Recognition of a HicA family toxin by an antibody Fv

A histidine, set in a strand between a lysine and a phenylalanine, marks a site of strands and loops on a type II toxin-antitoxin system HicA family toxin from Bacteroidaceae. The binder is an antibody Fv. All structures and binding outcomes here come from computation, and none has been measured.

Target sequence, possibly one domain of the protein: MILIFVSLRRGSSVLHNFFVKLLKRKEAGVKYNELERLLKKAGCKLVDDGGRHPTWFSPKTGKHFQTSHHKSEEVKPGTLKSIKRDAGID

Starting Fv: VH: QVQLVQSGPEVKKPGASVKVSCKASGYISTNPYISWVRQAPGQGLEWLGWIDLNSGSTNYAQKFQGRVTMTTDTSTSTASMELRSLRSDDTAVYYCARGPVFKGPGTSKPSLTFMSPWGQGTLVTVSS VL: DIQMTQSPVSLSASVGDRVTITCRASQSIRKKLNWYQQKPGRAPKLLIYYAHILQTGGPSRFSGRGSETEFSLTISSLQPEDFATYYCQQGRSEPPTFGQGTKLEIK

Folding the sequences together gives this model.
Amino acid sequence: MILIFVSLRRGSSVLHNFFVKLLKRKEAGVKYNELERLLKKAGCKLVDDGGRHPTWFSPKTGKHFQTSHHKSEEVKPGTLKSIKRDAGID
Amino acid sequence: QVQLVQSGPEVKKPGASVKVSCKASGYISTNPYISWVRQAPGQGLEWLGWIDLNSGSTNYAQKFQGRVTMTTDTSTSTASMELRSLRSDDTAVYYCARGPVFKGPGTSKPSLTFMSPWGQGTLVTVSS
Amino acid sequence: DIQMTQSPVSLSASVGDRVTITCRASQSIRKKLNWYQQKPGRAPKLLIYYAHILQTGGPSRFSGRGSETEFSLTISSLQPEDFATYYCQQGRSEPPTFGQGTKLEIK
Repeated sequence: MILIFVSLRRGSSVLHNFFVKLLKRKEAGVKYNELERLLKKAGCKLVDDGGRHPTWFSPKTGKHFQTSHHKSEEVKPGTLKSIKRDAGID
Repeated sequence: QVQLVQSGPEVKKPGASVKVSCKASGYISTNPYISWVRQAPGQGLEWLGWIDLNSGSTNYAQKFQGRVTMTTDTSTSTASMELRSLRSDDTAVYYCARGPVFKGPGTSKPSLTFMSPWGQGTLVTVSS
Repeated sequence: DIQMTQSPVSLSASVGDRVTITCRASQSIRKKLNWYQQKPGRAPKLLIYYAHILQTGGPSRFSGRGSETEFSLTISSLQPEDFATYYCQQGRSEPPTFGQGTKLEIK
């Protein structure tokens, strides 16, 4: 974990992809901005950013789901599990 | 991943009925809505309605209410559309397409978006 | 019902040209506007959804813009395979409705 954070500060694309893989495995402690990076990497699309909550679409699952405009807030564990399922992320 | 394959072309006389089938291959349980859209020769696209393949729930375009029936066979993942009391101006290519109804965010409430994929189309010719 | 009006009805252009097709909704549809490409004898194919998102596998020369009632589809450098009829479709409310189509021909 510590080595991963140091490498991401240097902007390496290989280590960025490794960090994204680690985020896929986390069950808690994920912020919405981190979740958004995970969603983009998984192929999800932001389809409405002007509503009360950002709305995303997963081409893999065919489902829409919502995140939060509060990018630095932690995603509650139950919400994170639900979004991962709707997004098609293990 | 999802493919839609339609039944073959039909030739009918005025006053008859036609039934066009649309078989979905691939797993569609998350987005089970199938629309029917037709296109008369040289013309634009006209939506006839949708059916939910899982529940059999339907919504028909007002123009076709009373003349169209959509059904489903969940064991074969097949939607069918029957158009009755055919007229010559019903001559068209009839398409099935997945959508535009999709599951809403974090709920079972449907959301309207786009249609993809489409079946290959079924030409229905109505002539005497 | 929400009426969708496309313009032009037909358009001639040369390979390499920048082409723009427009679509107007009779009331606000926010960004719930889709574009389909249909080649002769073939089914329509989703090209752009939510006004600006290019469908996976679509050519990057296609782009969409707009919101509310005014929308456009732009081809940055027309290719021979882009001859088709283009349809817009609103996904805001039932019934889903289509524009009349824009036929794009080579000059």

Numbering is sequential along each chain. Binder residues are marked VH or VL, and unmarked residues belong to the target. Initially, VL Tyr50 hydrogen-bonds to that histidine, His64, VH Phe102 and VH Phe114 rest against Phe57, and VL Arg30 forms a salt bridge with Asp48. Each candidate is made from, and compared with, the best design so far, the incumbent.

The candidate VH K103D + VH F114M + VL Y49W + VL Y50M is expected to reduce affinity. It removes the ring touching Phe57 at VH 114 and the hydrogen bond from VL 50 to His64. Either loss could matter, but the complex cannot be modelled reliably.

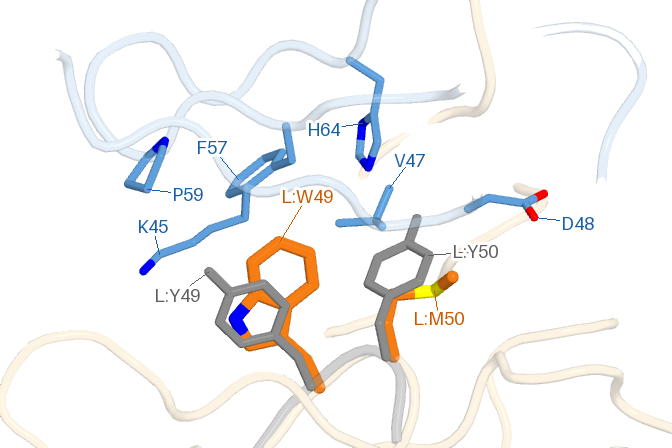
VL Y49W + VL Y50M overlaid on the earlier pose near Val47, Phe57 and His64, with old side chains gray, new ones orange and target residues blue. These views use one predicted model apiece and draw its polar contacts as dashes; the text follows the consensus of the predictions, so the two can differ.

With VH P105H + VH F114T, predicted affinity falls. The proline lay against His64, and threonine is a small, polar substitute for the ring beside Phe57. No dependable pose emerges to show the new contacts.

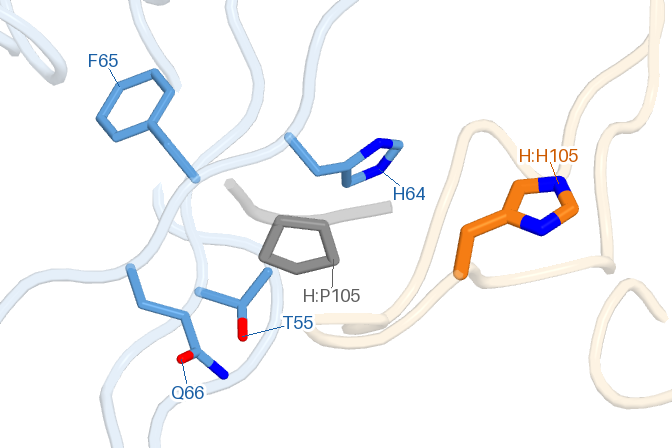
VH P105H overlaid on the earlier pose near His64 and Gln66.

VH G104S + VL Y49L is predicted to be harmless but no improvement, so the incumbent stays. In a shifted pose, the leucine settles against Phe57, which the tyrosine only grazed, and the serine brushes Gln66. VL 49, a framework position, apparently can do without an aromatic ring.

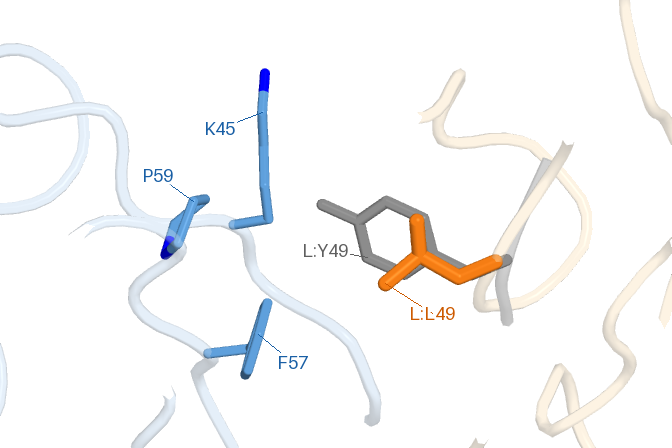
VL Y49L with Lys45, Phe57 and Pro59.

VH T30R + VL Y49W comes out behind in the prediction. The threonine touched Lys63 and hydrogen-bonded to the Thr61 backbone. Arginine might repel that lysine, or tryptophan might crowd Phe57, but the pose is too uncertain to tell.

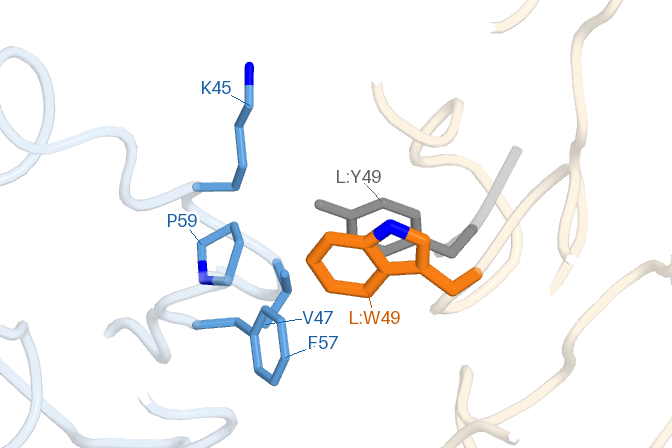
VL Y49W near Lys45, Phe57 and Pro59.

VH G104Y + VH T113R is predicted to be harmful. Both original residues are small and only skim His64. Their bulky replacements may not fit, though no trustworthy pose confirms this.

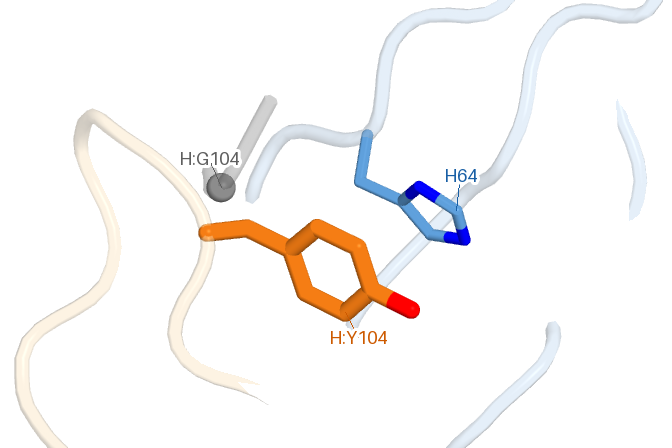
VH G104Y near His64.

VH P100Y + VH P105R is expected to enhance affinity and becomes the incumbent. VH Tyr100 lies against Phe57 and Gly62, where proline made no lasting contact; glycine, lacking a side chain, can let a flat ring approach closely. VH 105 trades His64 for Gln66, and the shifted pose brings VH Phe102 onto Thr55. Either mutation may contribute.

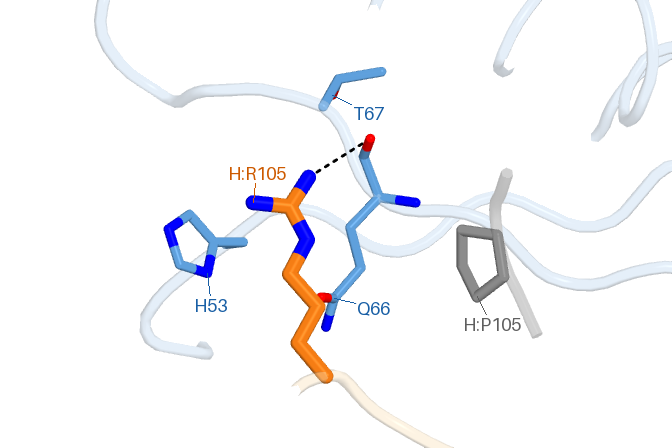
VH P105R near His53, Gln66 and Thr67, with the old binder overlaid on the new pose.

Predicted affinity falls sharply with VH S29Y + VH F114Y. The serine had no regular target partner, while the phenylalanine touched Phe57. An added hydroxyl could be costly in that nonpolar contact, but without a credible pose the cause remains open.

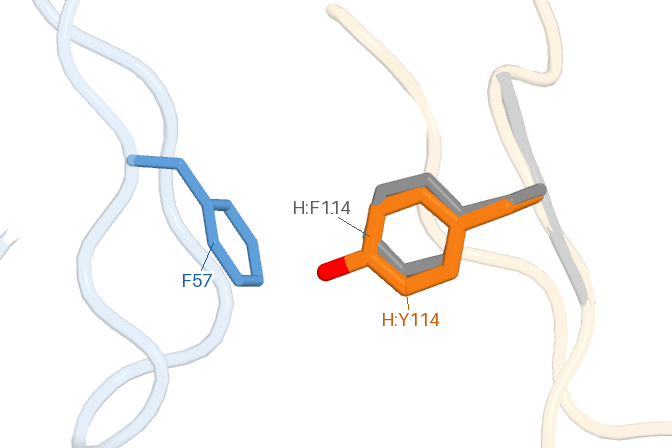
VH F114Y overlaid on the earlier pose beside Phe57.

VH Y100L + VL R30K is expected to reduce affinity. Leucine keeps the contacts with Phe57 and Gly62, but lysine loses both the salt bridge to Asp48 and a hydrogen bond to the Gly50 backbone. Charge alone may not replace arginine's broad, hydrogen-bonding guanidinium group.

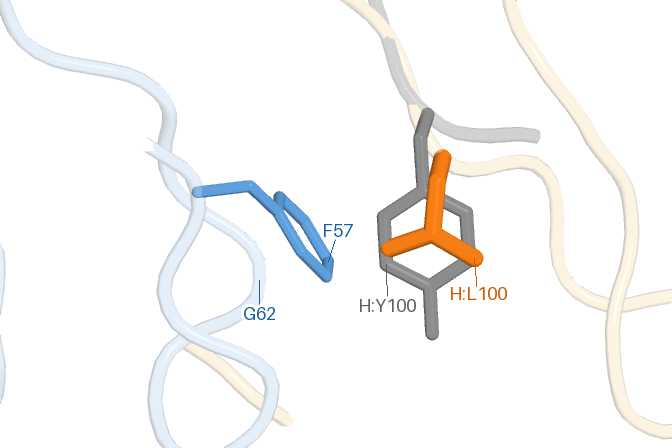
VH Y100L with Phe57 and Gly62.

VH G104P + VL K31T + VL H52R + VL I53F comes out far ahead in the prediction, and all four mutations are carried forward. VL Thr31 hydrogen-bonds to the backbone of Val47, a residue the lysine merely grazed. VL Phe53 covers Leu46 as well as Lys45 and Val47, suggesting that a broad ring suits this largely nonpolar stretch. VH Pro104 and VL Arg52 make only glancing contact, though the proline may stiffen CDR-H3. In that loop, VH Phe102 reaches Gln66, the VH Arg105 backbone hydrogen-bonds to it, and VH Thr113 meets His64. The gain belongs to the set.

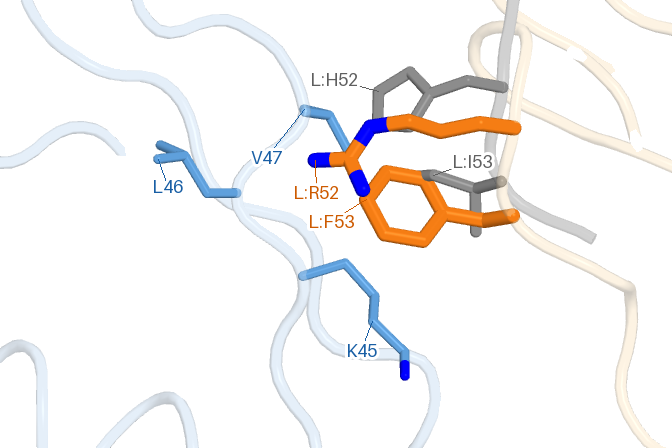
VL I53F + VL H52R along Lys45, Leu46 and Val47.

For VH S108P + VH L112I, predicted affinity falls. Neither position holds a steady target contact before or after, so the contacts offer no explanation.

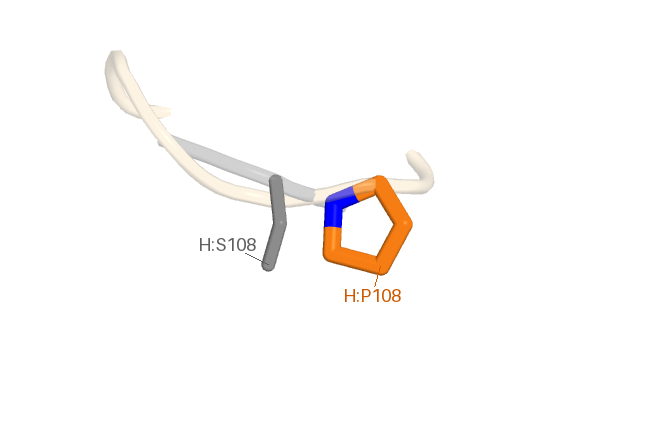
VH S108P, with the old binder overlaid on the new pose and no target residue close enough to draw.

VH T30P + VH T107A is predicted to be helpful and becomes the incumbent. Proline stays against Lys63 but gives up the hydrogen bond the threonine was by now making to it, while VH 107 remains out of steady contact. Contacts do not account for the gain; a more rigid CDR-H1 is one possibility.

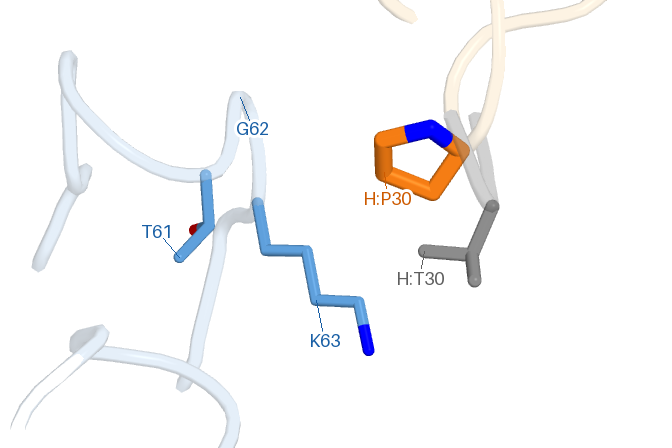
VH T30P beside Thr61, Gly62 and Lys63.

VH N31Q + VL Y49F + VL R52L + VL F53L is expected to reduce affinity greatly. VH 31 keeps its hydrogen bond to the Gly62 backbone, and VL 49 stays against Phe57. However, VL Leu53 retains only Lys45, releasing Leu46 and Val47, and VL 52 loses its light touch on Leu46. Uncovering this strand is a plausible cause.

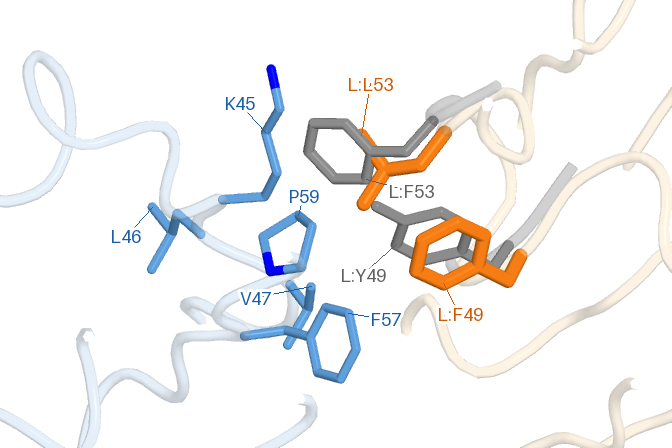
VL F53L + VL Y49F with Lys45, Leu46, Val47 and Phe57.

VH Y100L + VL Y50W comes out far behind in the prediction. Leucine again preserves the contacts at VH 100. Tryptophan keeps Val47 and a hydrogen bond to His64 and spreads onto Asp48 and Thr55, but VL Lys32 loses its salt bridge to Asp48, and VL Arg30 leaves Gly50. The larger ring may be displacing useful neighbours.

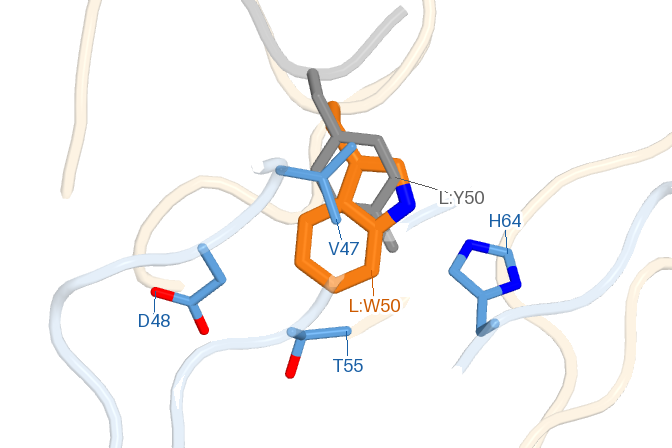
VL Y50W with Val47, Asp48, Thr55 and His64.

Predicted affinity drops steeply with VH F102N + VL R30A + VL T31S + VL Y50F. Asparagine retains His64 but releases Thr55 and Gln66, and alanine cannot form the Asp48 salt bridge. Serine loses the hydrogen bond to Val47, and phenylalanine, lacking a hydroxyl, loses the one to His64. VL Arg52 gains a bond to the Leu46 backbone, but the combined losses appear to outweigh it.

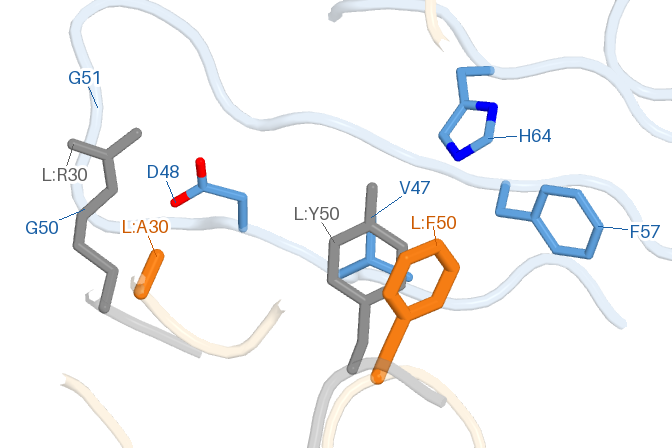
VL Y50F + VL R30A near Val47, Asp48, Gly50 and His64.

VH R105P + VL T31K, which restores two starting residues, is predicted to be harmful. The arginine lay against His53 and hydrogen-bonded to Gln66 and the Thr67 backbone; proline, unable to donate hydrogen bonds, simply rests on Gln66. The bond from VL 31 to Val47 and the salt bridge from VL Lys32 also disappear.

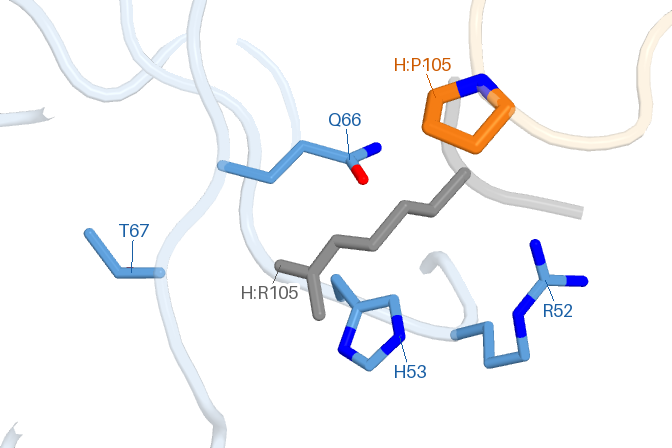
VH R105P near His53, Gln66 and Thr67.

VH R105P + VH S111R is expected to reduce affinity. Proline again forfeits the arginine's contacts and only brushes Gln66, although VH Val101 gains a backbone hydrogen bond to His64. VH 111 has no stable partner either way. The repeated loss points to VH Arg105, without isolating it.

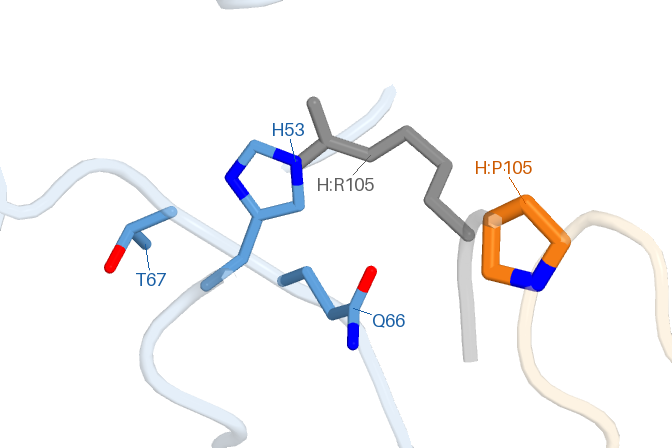
VH R105P with His53, Gln66 and Thr67.

The best design overall carries VH T30P + VH P100Y + VH G104P + VH P105R + VH T107A + VL K31T + VL H52R + VL I53F. Its interface is modelled with confidence, and its predicted affinity is far above that of the starting Fv.

Final Fv: VH: QVQLVQSGPEVKKPGASVKVSCKASGYISPNPYISWVRQAPGQGLEWLGWIDLNSGSTNYAQKFQGRVTMTTDTSTSTASMELRSLRSDDTAVYYCARGYVFKPRGASKPSLTFMSPWGQGTLVTVSS VL: DIQMTQSPVSLSASVGDRVTITCRASQSIRTKLNWYQQKPGRAPKLLIYYARFLQTGGPSRFSGRGSETEFSLTISSLQPEDFATYYCQQGRSEPPTFGQGTKLEIK

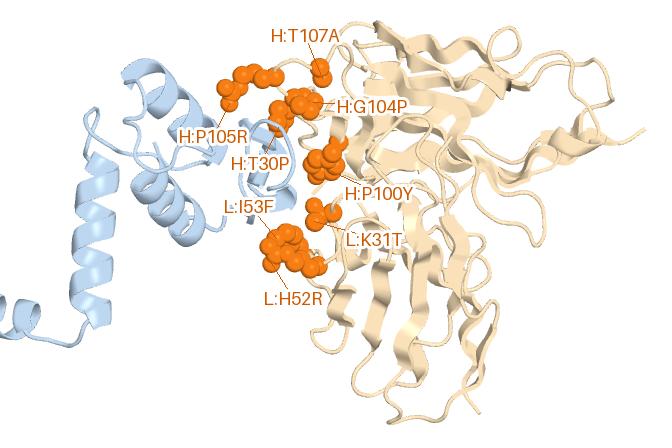
The final complex, with the target pale blue, the binder pale orange and mutated side chains as orange spheres.

The predictions favor aromatic cover for the target's strands: VH Tyr100 and VH Phe114 at Phe57, VH Phe102 across Thr55, His64 and Gln66, and VL Phe53 along Lys45 to Val47. They also favor well-placed polar partners: VL Tyr50 for His64, VL Arg30 and VL Lys32 for Asp48, VL Thr31 for the Val47 backbone, and VH Arg105 for Gln66 and Thr67. Proline suits VH 30, beside Lys63.

They disfavor replacing VH Phe114, VL Tyr50 or VL Arg30, shrinking the rings at VH 100, VH 102 or VL 53, returning proline to VH 105, and adding bulk at VL 49 or around His64. Because every candidate combines mutations, each of these preferences is an inference.